# Substitutions in a minibinder against a C2 domain-containing protein

The target was a C2 domain-containing protein from Pentapetalae.

Target sequence: MGEPLGLLQVTVIRGKKLAIRDFKSSDPYVIVKLGNESAKTKVINNCLNPVWDEELSFTLKDPAAVLALEVFDKDRFKSDDKMGHATLSLQPLISVARLRHVVRVSSGETTLRKVVPDSDNCVSRESTISCIDGEVVQSVWLKLCAVESGEIELKIKLIDPPGTKE

Starting binder sequence: GVSEEEIERIIEESRRKLREKGFNATFKVVELDGYTHLVVRAVKINPPKPEVFFIILVLKPEDEGNAYVDVEVENGKPSAVIRRLKQ

Co-folded model of the target and the binder:
């Protein structure tokens, strides 16, 4: 079995221009999945630009891992409606973490790598991967697919487990 | 993987574009998980003291013959990314 690559802390910061599903608004929440792990945010009532600022944690085991997001409208009278979905390859974040010792960053915040919007990803704005006080962090906005509108802002931090390669 | 010729082309393009923005660059090639990583050490030209920045560029096999380097400077800090040519 492979060794874990670390703890992935996904902060679901906010949504913007989310789709309307109920009477000119929605009650959005986000389900985040990594492999067979799943977690969800709280519901924010009656808001198309919610601020969740909610940290969800996952065990990262696979260097080819893909983070999946699904956005839902919580409905009291019927099944929750989908408000779009997105994915994010974690390979860029993982590669920066593996190369951290080569770049010899000693202090402060350093942007090391960029991921740009492209036809093969859901990235909606230029995303940066930085080393902040020894920790690798990615800031990203994802465009939701299968929906008329919406973006989700995430911050993703990879924390190495103790005793992992020096 | 990506050919040595393509790696050298991207290195020289990166060196030239960083030089145009005021940085001398050196490169280390690291093969990781099937992708070519270029670890770029960029040093600011003519500062009161040296400032050193690091950039990671990644070449994938599908980038061969279809990629260029986009270099930017923001608040005195360089960054760069590999972009695909438009089709």
């Amino acid at each position: 079995m492979g060794e874990p690559l670390g703890l992935l802390q996904v902060t679901v910061i906010r949504g913007k221009k989310l789709a309307i599903r109920d009477f000119k608004s929605s009650d959005p929440y986000v389900i985040v999945k990594l492999g067979n792990e799943s977690a969800k945010t709280k519901v924010i009532n009656n808001c198309l630009n919610p601020v969740w600022d909610e940290e969800l944690s996952f065990t990262l085991k696979d260097p080819a891992a893909v983070l999946a997001l699904e956005v839902f409208d919580k409905d009291r009278f019927k099944s929750d409606d989908k408000m779009g979905h997105a994915t994010l390859s974690l390979q860029p974040l993982i590669s920066v973490a593996r190369l951290r010792h080569v770049v010899r960053v000693s202090s402060g915040e350093t942007t090391l790598r960029k991921v740009v919007p492209d036809s093969d990803n859901c990235v909606s704005r230029e995303s940066t991967i930085s080393c902040i006080d020894g920790e690798v962090v990615q800031s990203v906005w994802l465009k939701l697919c299968a929906v008329e509108s919406g973006e989700i802002e995430l911050k993703i931090k990879l924390i190495d487990p103790p005793g992992t390669k020096e | 993987g990506v050919s040595e010729e393509e790696i050298e082309r991207i290195i020289e393009e990166s060196r030239r574009k960083l030089r145009e923005k005021g940085f001398n660059a050196t490169f280390k090639v690291v093969e990781l998980d099937g992708y070519t990583h270029l670890v770029v050490r960029a040093v600011k030209i003519n500062p009161p003291k040296p400032e050193v920045f690091f950039i990671i560029l990644v070449l994938k096999p599908e980038d061969e013959g279809n990629a260029y380097v986009d270099v930017e400077v923001e608040n005195g800090k360089p960054s760069a990314v590999i972009r695909r040519l438009k089709q």

None of these binders was made or assayed, and all structures and binding effects are computed predictions.

1. The first variant introduced V58→Y and A80→E into the starting binder, the initial template, and the net result was far poorer predicted binding. Binder V58 had rested against target R113, while A80 grazed target K114. The variant could not be placed reliably on the target, so its contacts offered no explanation and neither substitution could be singled out.

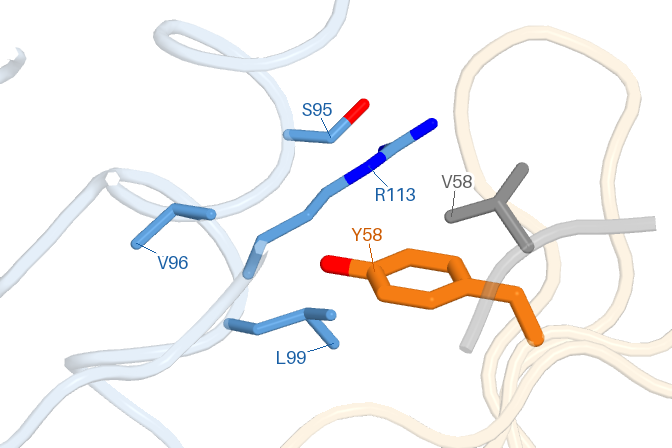
V58→Y near target S95, V96, L99 and R113, with the old side chain in gray, the new in orange and target residues in blue. These views use one predicted model apiece and draw its polar contacts as dashes; the discussion ignores those that don't recur across predictions.

2. Relative to the template, F54→H with S79→T gave a poorer predicted binder. On the binder's third strand, H54 kept the phenylalanine's contact with target V103 and added a hydrogen bond to the backbone of target R104. On the fifth, T79 preserved the serine's packing and hydrogen bond with target K114. These contacts did not explain the decline.

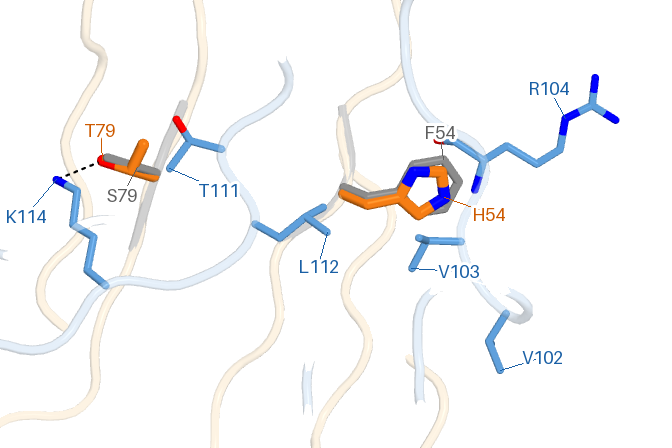
F54→H and S79→T, with target V103, R104, L112 and K114.

3. With I55→S and R84→M, the modelled interface was far worse than the template's. Before and after, the two positions only brushed target L112 and D118, respectively, although binder V81 lost its contact with target V116. Replacing a strand-favoring isoleucine with serine may have unsettled the binder's sheet.

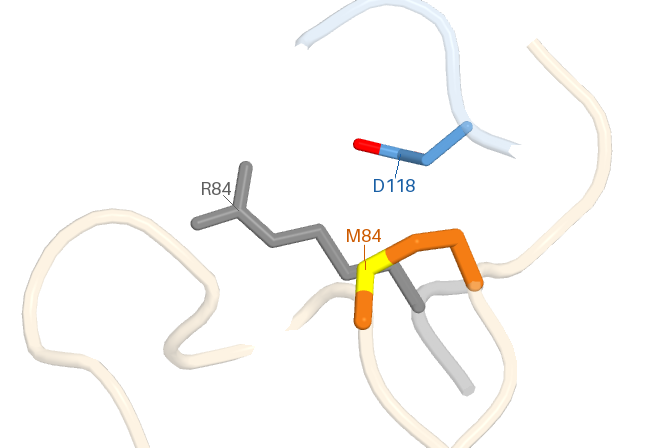
R84→M beside target D118.

4. The variant carrying I56→Y and R83→V was expected to bind far more weakly than the template. Binder I56 had packed against target V96 and L99 and paired its backbone with target L112, while R83 formed a salt bridge with target E126. No dependable binding mode emerged. Valine cannot form that bridge, and tyrosine may have crowded the hydrophobic site.

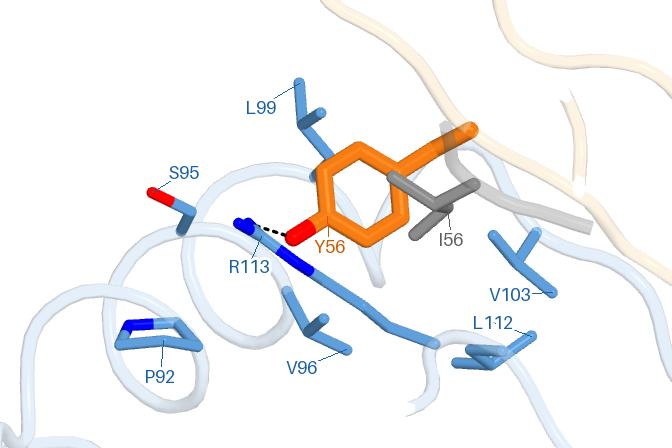
I56→Y among target V96, L99, V103 and L112.

5. Predicted binding fell sharply with D33→E and S79→D. Binder D33, in a loop, had formed a salt bridge with target R98, and S79 a hydrogen bond with target K114. Both new side chains were acidic and in principle suited to these basic partners, but the modelled complex was too uncertain to show what went wrong.

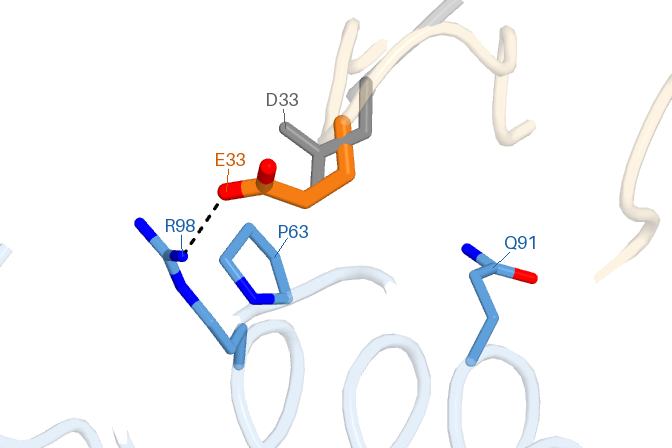
D33→E near target P63, Q91 and R98.

6. For D33→L with I56→A, computed affinity was much lower, and the binder found no well-defined position. Leucine removed the charge that had paired with target R98, while alanine removed most of the side chain that had covered target V96 and L99. Either loss could have been responsible.

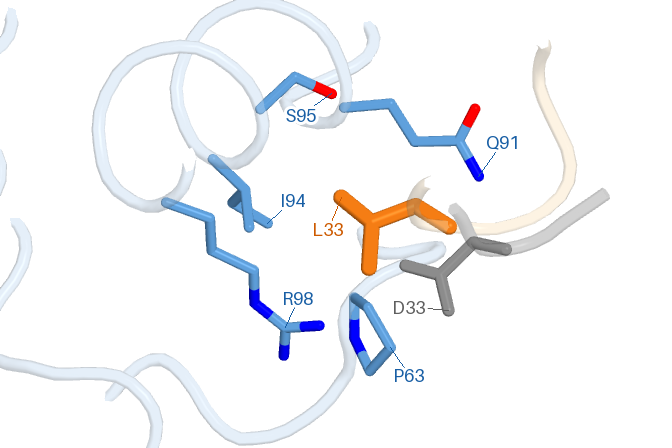
D33→L near target P63, I94, S95 and R98.

7. The upshot of Y35→Q and F54→Q was poorer predicted binding. Binder Y35, on the second strand, had lain against target Q91, which Q35 scarcely reached. Q54 still met target V103. Trading two aromatic rings for flexible polar side chains plausibly gave less effective packing.

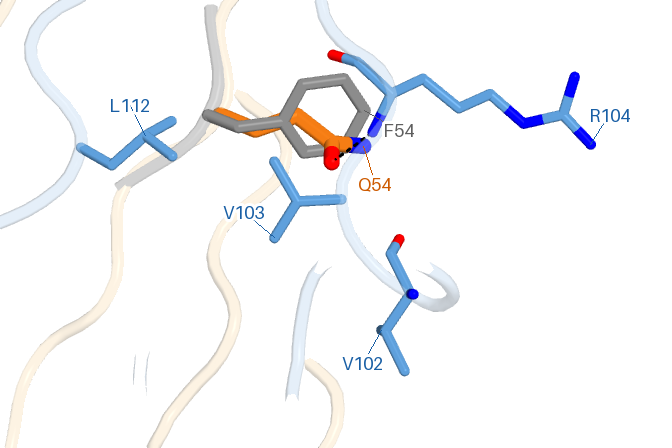
F54→Q with target V102, V103, R104 and L112.

8. Compared with the template, F54→I and I56→Y made a far poorer binder in the prediction. Position 54 shifted from target V103 to V105 and L112. Y56 kept the isoleucine's contacts and added packing against target L112, but binder H37 and V39 lost their contacts with target S95 and V102. The larger ring may have pushed the second strand away from the target's helical surface.

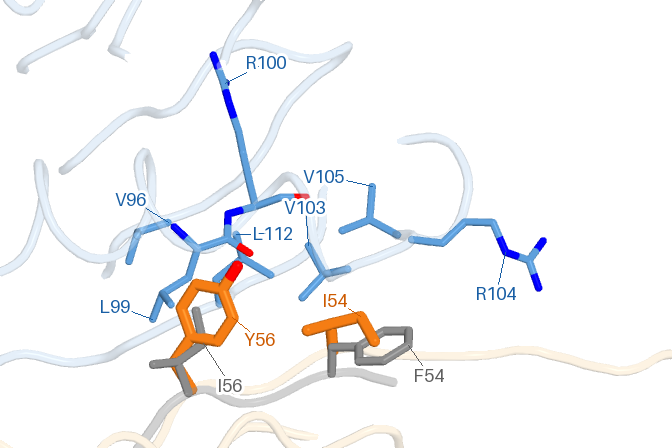
I56→Y and F54→I among target V96, L99, V103, V105 and L112.

9. The interface computed for F54→E with K77→Q was much worse than the template's. E54 stayed against target V103, and position 77, on the fifth strand, traded a marginal contact with target E109 for one with T111. Binder R83 also lost its salt bridge to target E126. That loss, or the cost of placing a charge against valine, may have contributed.

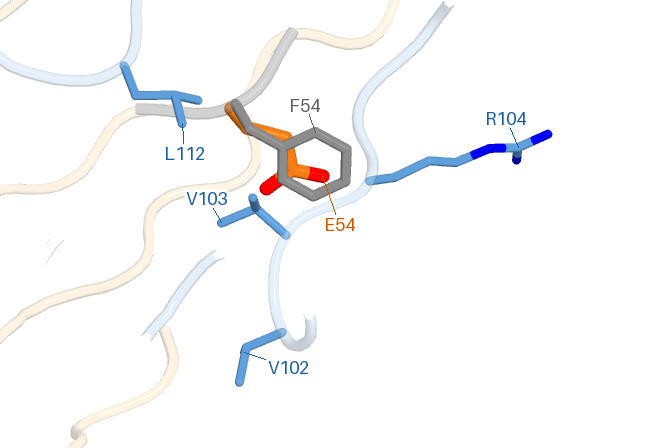
F54→E with target V102, V103, R104 and L112.

10. The variant combining F54→Q and K77→T was expected to bind more weakly than the template. Q54 again retained contact with target V103, whereas T77 gave up the lysine's slight contact with target E109 and found no steady partner. A second decline with Q54 suggested that glutamine fitted poorly there, although it was never tried alone.

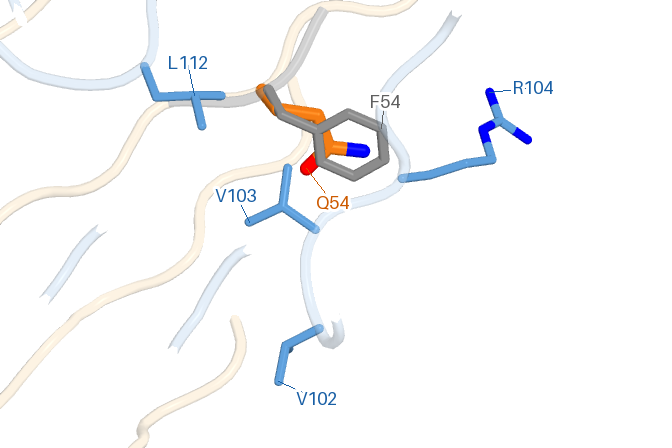
F54→Q beside target V102, V103, R104 and L112.

11. Predicted binding rose with H37→F and V58→E. On the second strand, F37 covered target S95 and L99 as histidine had, but with a nonpolar ring probably better matched to leucine. On the third, E58 turned simple packing against target R113 into a salt bridge. Their contributions could not be separated, and both were carried forward in the new template.

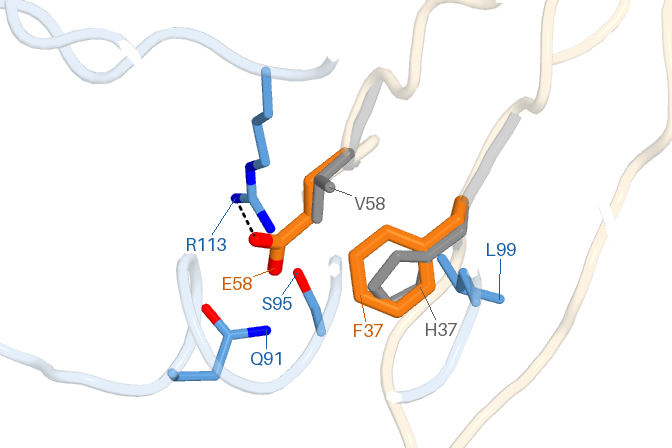
H37→F and V58→E with target Q91, S95, L99 and R113.

12. For D33→Y with K77→N, computed affinity was down. Y33 lay against target P63 and R98 and hydrogen-bonded to the arginine, but the salt bridge was gone. Binder K77, which in this template hydrogen-bonded to the backbone of target E109, gave way to an asparagine with no lasting contact. The added packing apparently did not repay these losses.

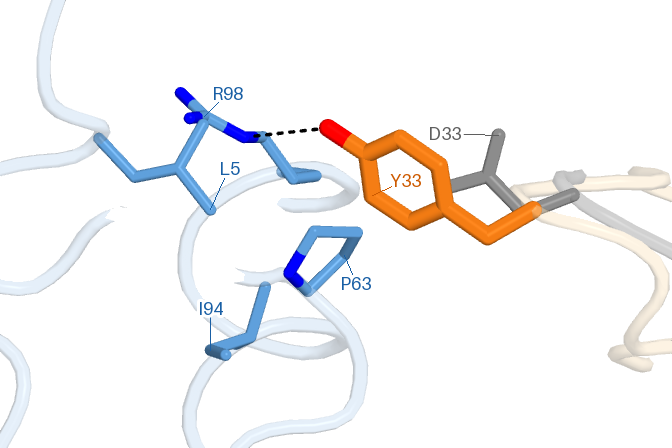
D33→Y near target L5, P63, I94 and R98.

13. Taken together, L32→H and E58→G gave far poorer predicted binding. On the first strand, L32 had packed against target R98 and L99; histidine hydrogen-bonded to the arginine but left the leucine. G58 abolished the salt bridge with target R113 and may also have loosened its strand. New contacts from binder D33 to target P63 and binder R83 to target V116 evidently did not compensate.

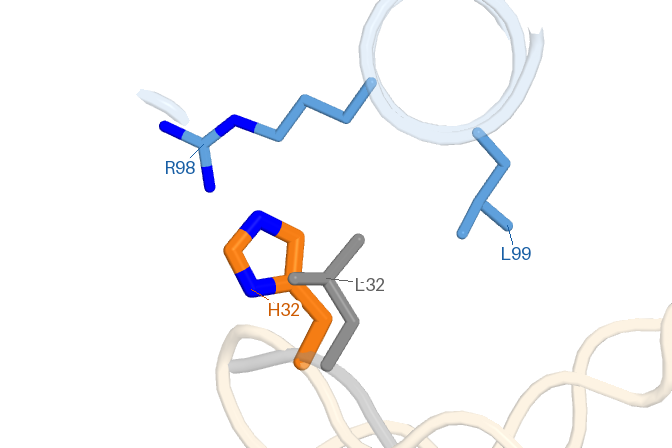
L32→H beside target R98 and L99.

14. Relative to the template, L32→F and F37→Y yielded a roughly equivalent predicted binder. F32 retained the packing against target R98 and L99, and Y37 that against target S95 and L99, adding a hydrogen bond to target Q91. Binder D33 and V39 gained contacts with target P63 and L99, respectively. The extra bulk seemed tolerated without clear benefit, and the template was unchanged.

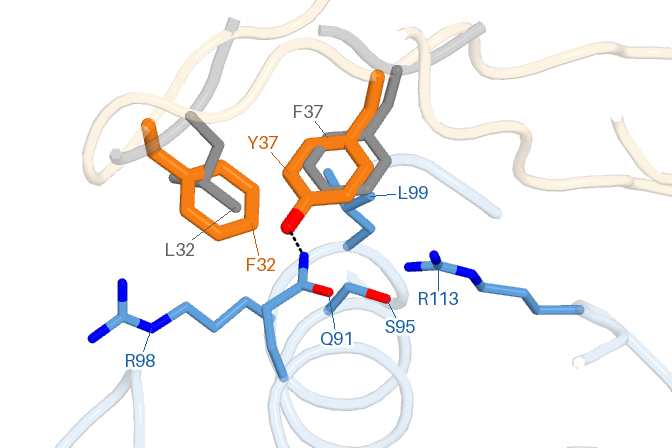
F37→Y and L32→F with target Q91, S95, R98 and L99.

15. With F54→H and K77→L, the modelled interface was better than the template's. F54 had contacted target V103 and V105. H54 instead lay against target V105, E109 and T111, hydrogen-bonded to E109, and paired its backbone with target T110 and L112. L77 exchanged the lysine's hydrogen bond for hydrophobic packing against target L112. Binder R41 gained a salt bridge to target E109, and binder V52 packed against that glutamate and paired with the backbone of target T110. Binder I56 and S79 lost their packing against target V96 and K114, respectively, but the longer strand pairing probably outweighed this. Since H54 had accompanied a decline in variant 2, any benefit from it appeared to depend on context, perhaps on L77. Both substitutions entered the template.

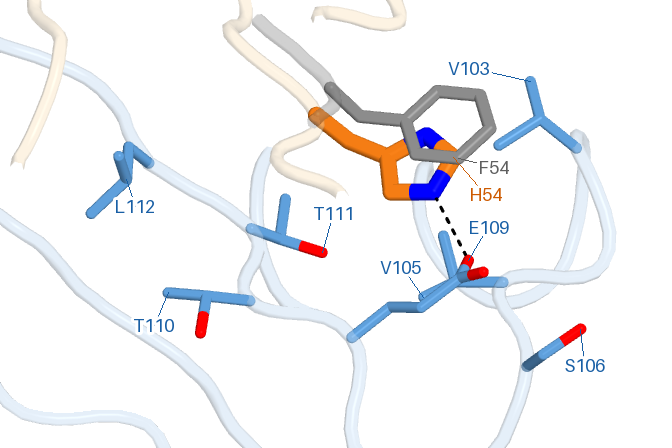
F54→H among target V105, E109, T110, T111 and L112.

16. The variant with K28→V and R84→N was expected to bind about as well as the template. On the first strand, V28 barely reached target V103, against which lysine had packed, and N84 lost the arginine's glancing contacts with target D118 and D120. The backbone bond between binder V52 and target T110 also disappeared. These contacts seemed dispensable, and neither substitution was kept.

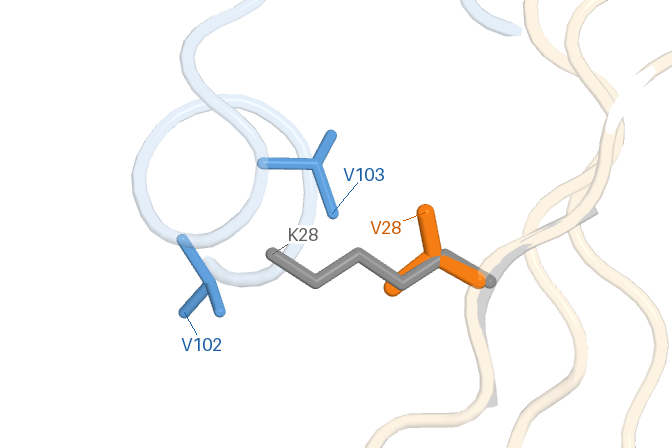
K28→V beside target V102 and V103.

The best design was variant 15, which carried H37→F, F54→H, V58→E and K77→L. It was predicted to bind far better than the starting binder, with a confidently modelled interface.

Final binder sequence: GVSEEEIERIIEESRRKLREKGFNATFKVVELDGYTFLVVRAVKINPPKPEVFHIILELKPEDEGNAYVDVEVENGLPSAVIRRLKQ

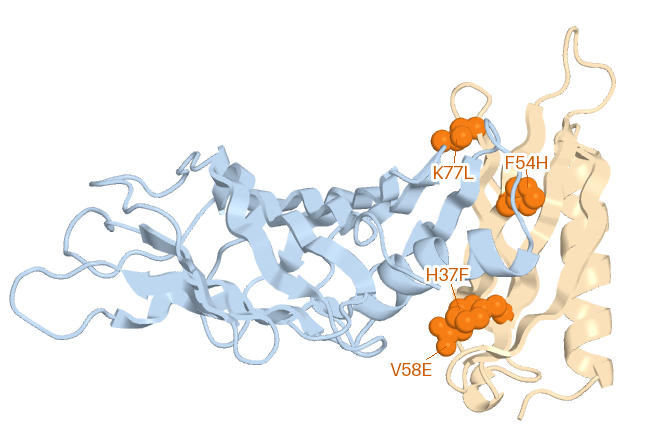
The final complex, with the target in pale blue, the binder in pale orange and side chains that differ from the start as orange spheres.

Overall, the predictions favored a binder sheet that covered the target's helical surface around L99 with nonpolar side chains, here V30, L32, F37 and I56, with aromatic rings tolerated at positions 32 and 37. They also favored backbone pairing of binder H54 and I56 with the target strand at T110 to L112, accompanied by hydrophobic L77 against target L112. Complementary charges surrounded this core: acidic binder D33, E58 and E72 met target R98, R113 and K114, while basic binder R41 and R83 met target E109 and E126.

Because substitutions came in pairs, the residues to avoid could only be inferred. In the binder, the predictions disfavored variants with tyrosine or alanine at 56, tyrosine or glycine at 58, glutamine or glutamate at 54, histidine at 32, serine at 55, or any of the replacements tried for D33 and S79. Additional contacts alone did not ensure better predicted binding; the favored designs kept target L99 covered and the existing salt bridges intact.